The binder covers a patch on arylamine N-acetyltransferase from Nocardioidaceae where a loop bearing proline, histidine and glycine is flanked by strand residues and by a helix that presents tyrosine and tryptophan. This surface offers rings to pack against, backbone groups for hydrogen bonds, and charges of both signs. Nothing here has been assayed: all structures and effects on binding are computed predictions.

Target sequence: MIEGYLRRLGLEGRPEATYETLVDLHHRHLDTLPYENLSIMLAAIGATRAPDAVDPVETLERVAAGGNAGYCFHNNGVFSLALAELGFDVVRRTGQMLEATGPSGTLDHLALEIRGLATAANPGGRWVVDVGYGDGFRDPLPLVEGHFRQSGFVYRLARVGESGWTFHHDPHGSFNGSFVRGSVTQEEVEASHLRLSTPPDGDFTRKLVVQRRDASGAETVRSIRHLRTGEGAFERELRDFEQWRTALGRLGLSFRGVEEDALRELHKRQAAEYDDWLLTR

Starting minibinder, 67 residues: DDLDLDEEDDLFRKYGDLMSNPDMMERFLDSDLDEKDRRVLRKIVDRFKRDPDAQFDIMARNKQYLY

This is the structural model for those sequences.
């Protein structure tokens, strides 16, 4: 079942469920599959019937066929399925995004914990993994309190009770962090996906976001704005459709099964949205 | 001098898209800003240099203004 996904990540066969495998898969997923909401945006503009569902098996099959994963629920859904099939002890947990005043109060994120994977540096054997933040951490974080430095970025974890945590993202990252506790059912993930992906109020229906975290930084196209953080930092506007499409493709976004006219319409709407933001800020 | 939270809020509200990271802030400091806004931005940049952990608090409370 997972062989096609592993092959997409550049792996043949099934690796053993070791810490080294966990790190390698985390890197390969982030290097290969961008965080993005294209299916949600295409549905929101009427170009398709519905966003991609967040069923992990469906996501697995799409990725194996050369398609996109999606946003947090898709990426961590397929990643958790693959890790469980390899024999890792994976727990799916509810995440709330951190807003200026604290946790959002809603299920906004599917967070993942790995248990039972002790190393000399982390004898407790609990790890935070996440391939669904977009510009988040590249290496798994030990689930202990502290500051963690990767690629010039700084992350912070604080414990919440026995099993939960608050993740504080790099100060210049695209979001503040997440408040994570408990466990989550797939039905709860599906309900949150419906809320987040349904226009006009769904948070993921207004701006296209495509993000890739690599070994030295993170790169984002949000609407028509293109920026990189970390090594080689830059920012620019992608007002030319071909430049925009090329930039998205370089981030690993697949246009498989997407009509070019839909992409042109999406770009036009995103440019208008950005211009309106500039005028009204 | 101290960083006034109202002045900080006003600056991020006006210019959030130019304050996403330290490199952008440095370039913005060198741009054609009025002197009030330049003074506030310099305080923020200087604070980040003196106390890098201040970035967690300052950026978190202003993230809503960034595109």
């Amino acid at each position: 079942m997972i062989e096609g996904y592993l092959r997409r990540l550049g792996l043949e066969g099934r690796p053993e469920a070791t810490y080294e495998t966990l790190v390698d898969l985390h890197h390969r997923h982030l290097d290969t599959l961008p965080y993005e909401n294209l299916s949600i945006m295409l549905a929101a503009i009427g170009a398709t019937r519905a966003p991609d569902a967040v069923d992990p098996v469906e996501t697995l099959e799409r990725v194996a066929a050369g398609g996109n994963a999606g946003y947090c629920f898709h990426n961590n859904g397929v990643f958790s399925l693959a890790l469980a099939e390899l024999g890792f002890d994976v727990v799916r947990r509810t995440g709330q995004m951190l807003e200026a005043t604290g946790p959002s109060g809603t299920l906004d994120h599917l967070a993942l914990e790995i248990r039972g994977l002790a190393t000399a540096a982390n004898p407790g054997g609990r790890w935070v993994v996440d391939v669904g933040y977009g510009d988040g951490f590249r290496d798994p974080l030990p689930l202990v309190e502290g500051h963690f430095r990767q690629s010039g970025f700084v992350y912070r974890l604080a414990r919440v009770g026995e099993s939960g945590w608050t993740f504080h993202h790099d100060p210049h990252g695209s979001f503040n962090g997440s408040f994570v506790r408990g466990s989550v059912t797939q039905e709860e993930v599906e309900a949150s996906h419906l809320r987040l992906s349904t226009p006009p109020d769904g948070d993921f229906t207004r701006k296209l976001v495509v993000q890739r975290r690599d070994a030295s930084g993170a790169e984002t196209v949000r609407s028509i704005r293109h920026l990189r953080t970390g090594e080689g930092a830059f920012e620019r506007e992608l007002r030319d459709f071909e430049q925009w499409r090329t930039a998205l493709g370089r981030l690993g976004l697949s246009f498989r099964g997407v009509e070019e006219d839909a992409l042109r319409e999406l770009h036009k709407r995103q440019a208008a949205e950005y211009d309106d933001w500039l005028l009204t800020r | 001098d101290d960083l006034d939270l109202d002045e900080e809020d006003d600056l991020f509200r006006k210019y959030g898209d130019l304050m996403s990271n330290p490199d952008m802030m440095e370039r913005f400091l060198d741009s054609d800003l009025d002197e009030k806004d330049r003074r506030v931005l310099r305080k923020i940049v200087d604070r980040f240099k003196r106390d890098p952990d201040a970035q967690f608090d300052i950026m978190a409370r202003n993230k809503q203004y960034l595109y």

At the outset, the binder's fourth helix lies along the target loop from Pro171 to Asn176, and its terminal Tyr67 sits among target residues including Arg225, Tyr274 and Trp277. Each candidate is made from the baseline, the best design so far, and compared with it. Residues numbered 100 or above belong to the target, and the others to the binder.

## Candidate 1: positions 56 and 61

Put simply, mutating phenylalanine 56 to isoleucine and arginine 61 to histidine is predicted to make this binder stick far less tightly. Both sit in the fourth helix, where Phe56 rests against the target's Val154, Arg156, His168 and Pro171, while Arg61 only grazes Ala100. The candidate cannot be placed reliably on the target. Loss of the aromatic ring is the likelier cause, though the paired mutations leave that open.

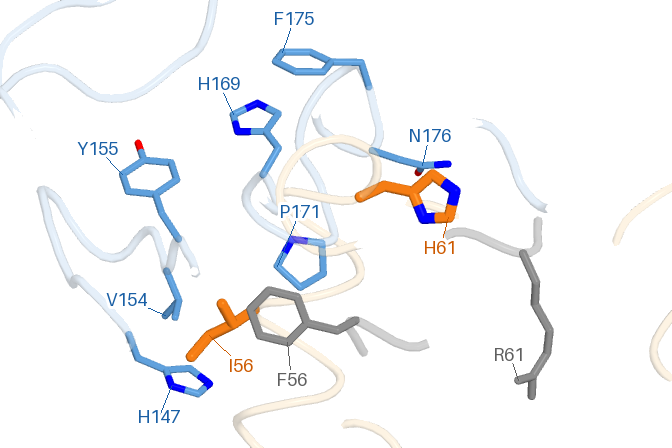
Phenylalanine 56 to isoleucine and arginine 61 to histidine, laid onto the earlier pose, with old side chains gray, new ones orange and target residues, including Val154 and Pro171, blue. These views use one predicted model apiece and draw its polar contacts as dashes; only those that persist from model to model count as bonds in the text.

## Candidate 2: position 63

As a result of mutating lysine 63 to glutamine, predicted affinity decreases sharply. From the fourth helix, Lys63 hydrogen bonds to the backbone of the target's Pro171 and Gly173 and lies against Phe175 and Asn176. With glutamine, no dependable binding arrangement emerges. A shorter, neutral amide probably cannot replace an ammonium group reaching between backbone carbonyls.

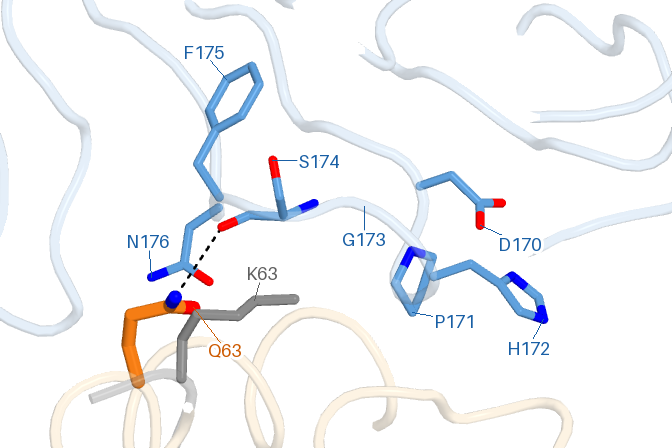
Lysine 63 to glutamine, beside the target loop from Asp170 to Asn176.

## Candidate 3: position 14

Binding after mutating lysine 14 to isoleucine is predicted to be much weaker. Lys14, in the first helix, merely brushes the target's Arg281, yet the candidate has no trustworthy placement. The contacts do not explain so large an effect.

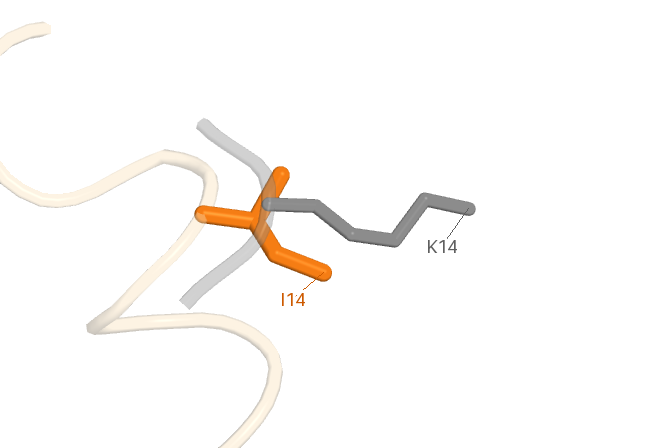
Lysine 14 to isoleucine, laid onto the earlier pose, with no target residue near enough to draw.

## Candidate 4: position 55

Mutating glutamine 55 to threonine is expected to make the binder stick less tightly. Gln55, in the fourth helix, leans on the target's Pro171 and hydrogen bonds to His172. Threonine keeps the proline contact but loses the bond, and the backbone bond from the binder's Ser20 to His172 also disappears. Its hydroxyl is presumably held too close to the helix to reach the histidine.

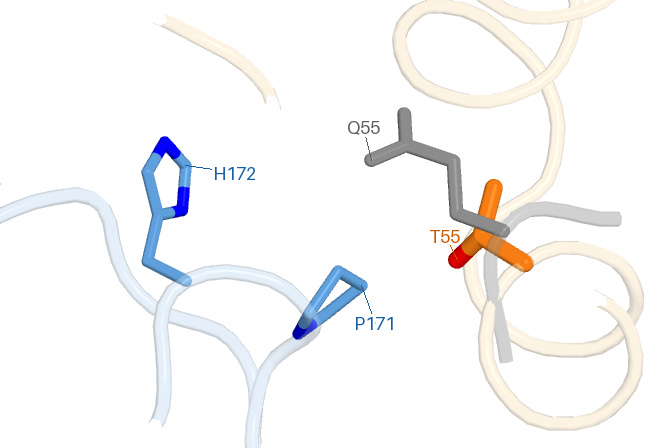
Glutamine 55 to threonine, with the target's Pro171 and His172.

## Candidate 5: position 55

As a result of mutating glutamine 55 to aspartate, computed affinity falls steeply. Where glutamine engages the target's Pro171 and His172, aspartate leaves the whole complex uncertain. It is shorter, negatively charged and normally unable to donate a hydrogen bond, so both substitutions suggest that this site prefers a long, neutral amide.

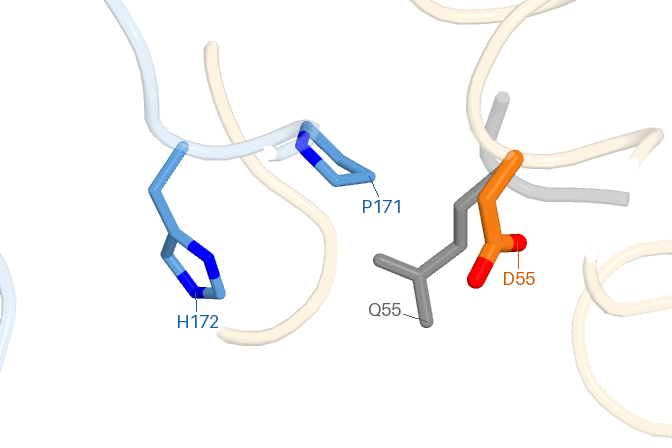
Glutamine 55 to aspartate, with the target's Pro171 and His172.

## Candidate 6: position 17

Modelled binding after mutating aspartate 17 to asparagine is stronger. Asp17, in the loop after the first helix, makes a backbone hydrogen bond to the target's Arg225, touches Trp277 and forms a salt bridge with Arg281. Asparagine gives up the bridge, keeps the other contacts, and adds packing against Arg225 and a hydrogen bond to Tyr274.

Elsewhere, the binder's Lys63 loses contact with Asn176, and Tyr67 with Glu273. An amide that can both donate and accept hydrogen bonds seems to fit well enough to outweigh these losses. This candidate replaces the starting design as the baseline.

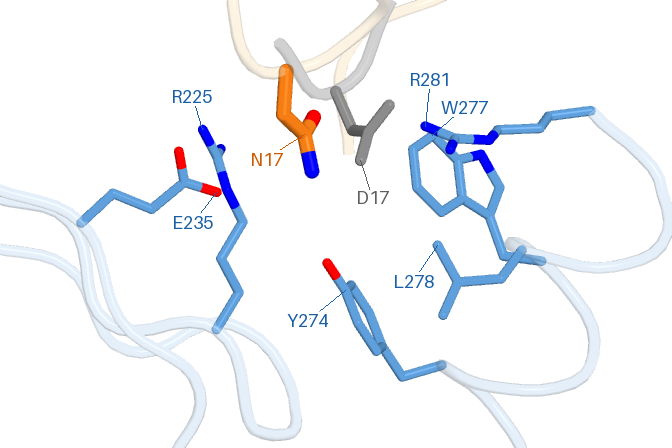
Aspartate 17 to asparagine, among the target's Arg225, Tyr274, Trp277 and Arg281.

## Candidate 7: position 65

Put simply, mutating tyrosine 65 to tryptophan loosens the binder's predicted hold. Either ring, late in the fourth helix, only skims the target's Trp277. The binder's Lys63 gains contact with Phe175, but Asn17 parts from Trp277. The larger ring may disturb its neighbours without adding useful contact itself.

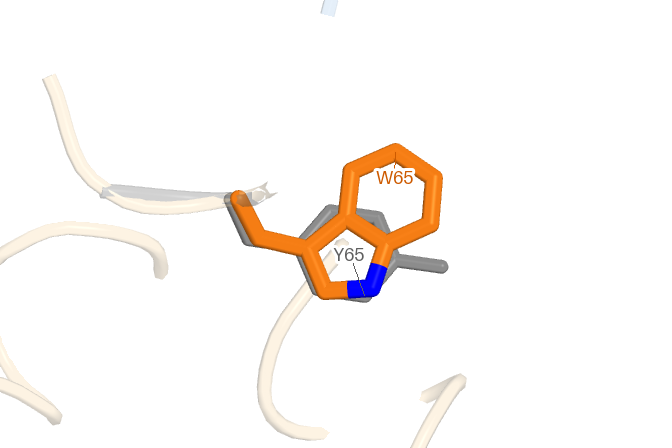
Tyrosine 65 to tryptophan, with no target residue near enough to draw.

## Candidate 8: position 53

As a result of mutating aspartate 53 to serine, predicted affinity decreases greatly. In the baseline, Asp53 of the fourth helix hydrogen bonds to the target's His147, whereas serine finds no lasting partner. The binder also loses the bond from Asn17 to Tyr274 and the contact of Phe56 with Val154. The carboxylate plausibly secures this end of the helix in a way that a short hydroxyl cannot.

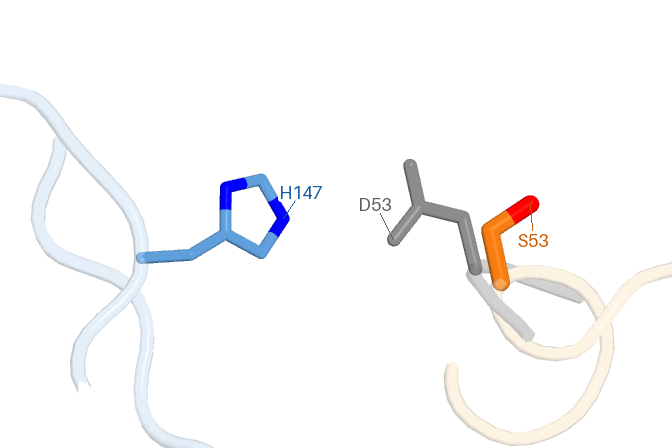
Aspartate 53 to serine, with the target's His147.

## Candidate 9: positions 59 and 66

Binding after mutating methionine 59 to histidine and leucine 66 to methionine is computed to be far weaker. Met59, in the fourth helix, covers the target's Pro171 and His172, while Leu66, in the tail, scarcely meets Trp277. No convincing complex results. A rigid, polar imidazole may follow those two rings less well than flexible methionine, but neither mutation is tested alone.

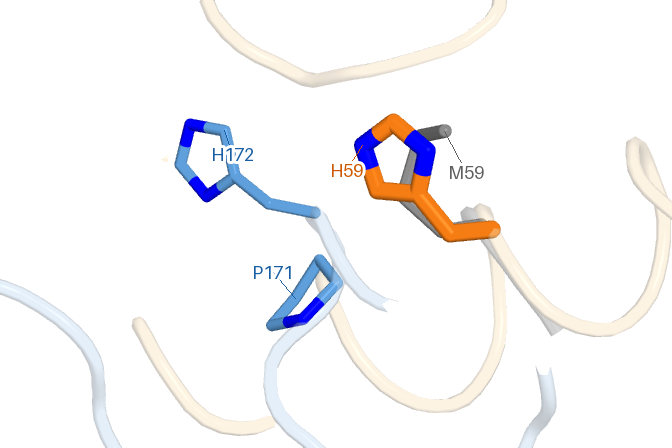
Methionine 59 to histidine, with the target's Pro171 and His172.

## Candidate 10: position 21

Mutating asparagine 21 to glutamine is predicted to leave the binder sticking about as tightly as before. Asn21, a loop residue, rests on the target's His172, and the longer glutamine instead hydrogen bonds to that residue's backbone. Meanwhile, the binder's Asn17 loses its contacts with Tyr274 and Trp277, and Ser20 its bond to Arg225. Gain and loss appear to cancel, and the mutation is not kept.

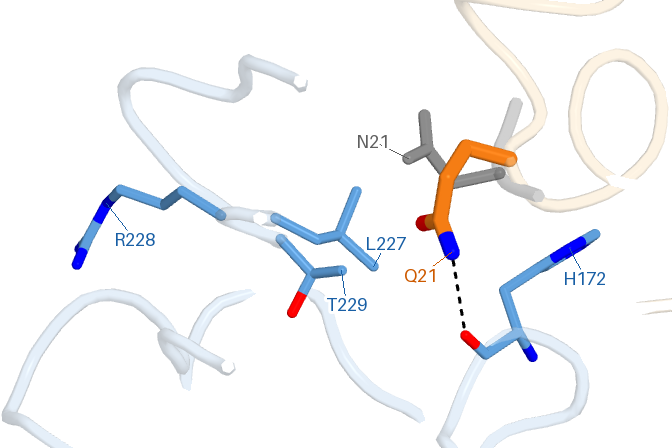
Asparagine 21 to glutamine, near the target's His172 and Leu227.

## Candidate 11: position 67

As a result of mutating tyrosine 67 to phenylalanine, expected affinity drops sharply. Tyr67 nestles among the target's Lys207, Arg222, Ser223, Arg225, Tyr274 and Trp277, hydrogen bonding to Ser223 and making a backbone bond with Arg222. Phenylalanine moves to Gly173, Ser174 and Leu227.

The surroundings rearrange too. The binder's Arg13 and Asn17 pick up Arg281 and Leu66 makes a backbone bond with Arg225, but Asn17 loses its packing on Arg225 and its bond to Tyr274, and Ser20 its bond to Arg225. Since the two rings differ only by a hydroxyl, that group probably holds the terminus in its partly polar pocket.

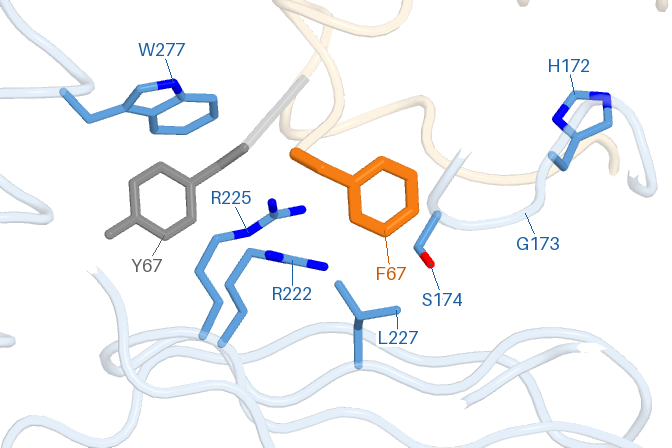
Tyrosine 67 to phenylalanine, with the target's Gly173, Ser174, Arg222, Arg225, Leu227 and Trp277.

## Candidate 12: position 56

Predicted binding after mutating phenylalanine 56 to leucine is much weaker. The phenyl ring spans the target's Val154, Arg156, His168 and Pro171, and with leucine the binder has no reliable seat. This agrees with the isoleucine candidate and isolates the position. Hydrophobicity alone seems insufficient where a broad, flat ring can meet several residues at once.

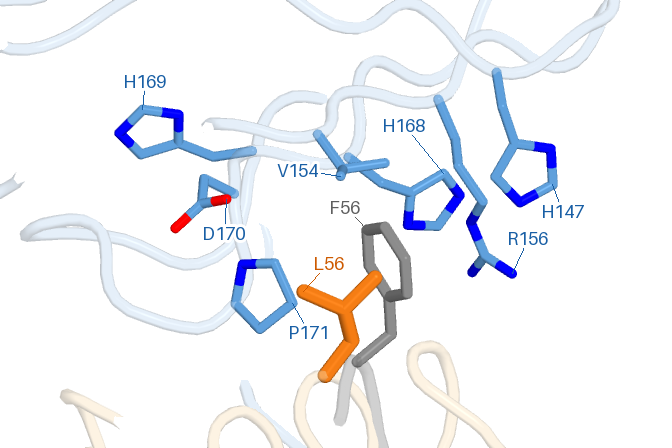
Phenylalanine 56 to leucine, laid onto the earlier pose, with the target's Val154, Arg156, His168 and Pro171.

## Candidate 13: positions 17 and 24

Put simply, mutating asparagine 17 to aspartate and methionine 24 to alanine makes the modelled binder stick less tightly. Aspartate recovers its salt bridge with the target's Arg281 and still touches Trp277, but loses Arg225 and Tyr274. Alanine, in the second helix, gives up methionine's contact with Glu235.

The binder's Asp53 gains a salt bridge to Arg156 and Lys63 settles against Phe175 and Asn176, while Asn21 and Gln55 lose contacts with His172. The result fits the earlier preference for asparagine, leaving alanine's share unknown.

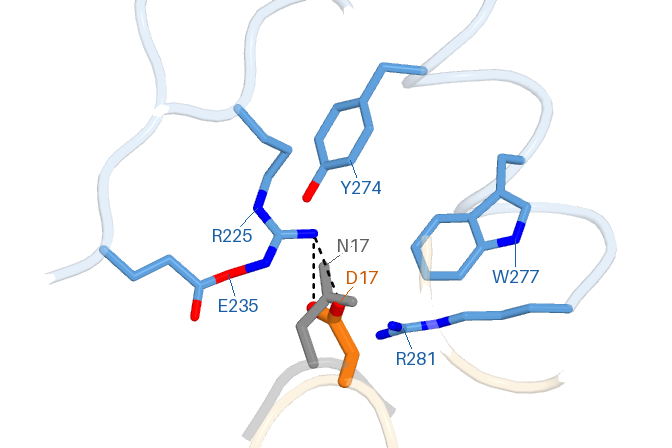
Asparagine 17 to aspartate, among the target's Arg225, Tyr274, Trp277 and Arg281.

## Candidate 14: positions 19 and 20

As a result of mutating methionine 19 to leucine and serine 20 to arginine, predicted affinity increases. Both lie in the loop before the second helix, and position 19 has no persistent target contact in either form. Arg20 keeps serine's backbone bond with the target's His172 and trades a hydrogen bond to Arg225 for packing and a salt bridge with Glu235, despite the nearby positive charge of Arg225.

The binder's Tyr67 regains its bond to Glu273, while Asn17 loses its bond to Tyr274 and its packing against Arg225 and Trp277. The new ion pair is a plausible source of the gain, although leucine may contribute. Both mutations join Asn17 in the new baseline.

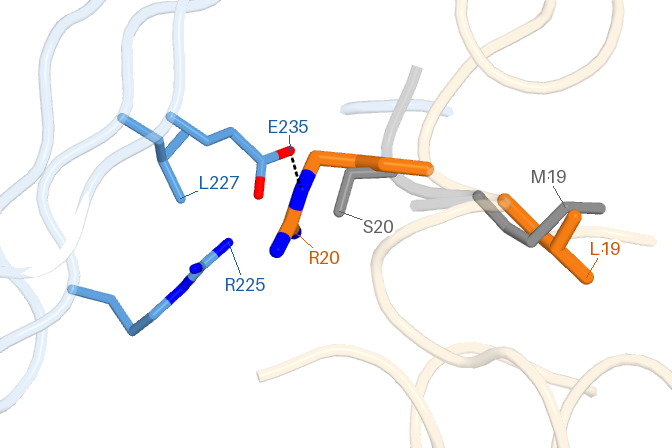
Serine 20 to arginine and methionine 19 to leucine, with the target's Arg225, Leu227 and Glu235.

## Candidate 15: positions 40 and 47

Binding after mutating valine 40 to threonine and arginine 47 to leucine is predicted to be about the same. Both positions are in the third helix and make no sustained contact with the target before or after, which probably explains the tolerance. The baseline stands.

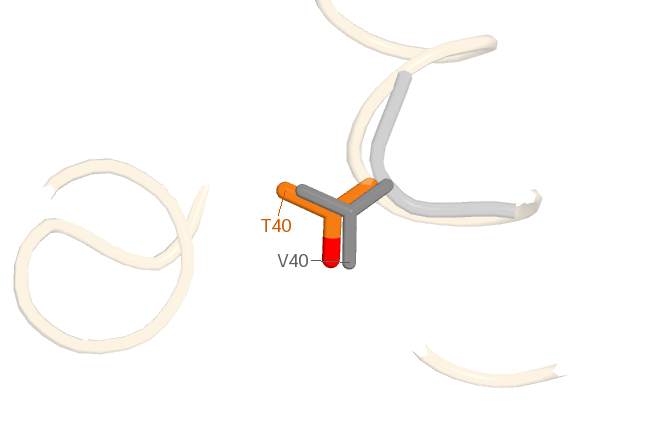
Valine 40 to threonine, with no target residue near enough to draw.

## Candidate 16: positions 8 and 20

Mutating glutamate 8 to valine and arginine 20 to lysine is expected to make the binder stick less tightly. Position 8, in the first helix, has no steady target partner either way. Lys20 reproduces arginine's contacts, including the salt bridge to the target's Glu235, while the binder's Phe56 and Lys63 add contacts with His147 and Phe175, respectively. The contacts therefore do not explain the decline, and either mutation could be responsible. Neither is kept.

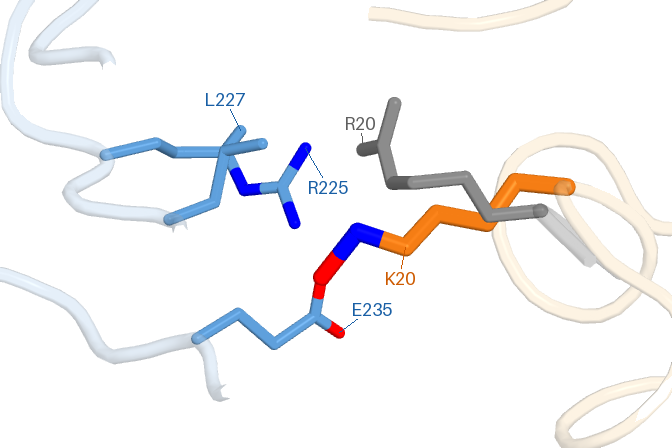
Arginine 20 to lysine, with the target's Arg225, Leu227 and Glu235.

## The resulting design

The best design overall is candidate 14, which carries aspartate 17 to asparagine, methionine 19 to leucine and serine 20 to arginine. It is predicted to bind far better than the starting design, and its interface is modelled with confidence.

Final sequence: DDLDLDEEDDLFRKYGNLLRNPDMMERFLDSDLDEKDRRVLRKIVDRFKRDPDAQFDIMARNKQYLY

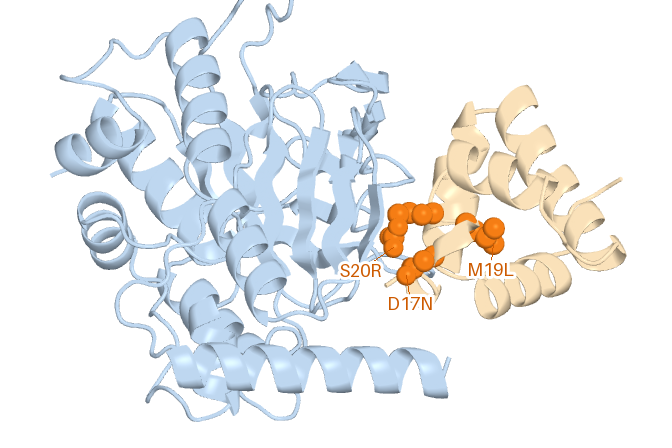
The whole final complex, with the target pale blue, the binder pale orange and side chains that differ from the start as orange spheres.

The predictions favor a binder whose fourth helix closely matches the target's Pro171 loop and neighbouring strands. That means a carboxylate at 53 for His147, a long neutral amide at 55 for His172, an aromatic ring at 56, and lysine at 63 for the loop backbone. Methionine at 59 also appears suitable, though the evidence comes from a paired mutation. At the terminus, position 67 calls for tyrosine with its hydroxyl.

In the binder's loop after the first helix, the predictions favor asparagine over aspartate at 17, although its contacts fade in the final design, and arginine at 20 facing the target's Glu235, together with leucine at 19. They argue against shortening the polar side chains at 53, 55 and 63, making 56 aliphatic, or placing isoleucine at 14 or tryptophan at 65, even though those last two positions make little contact with the target when tested.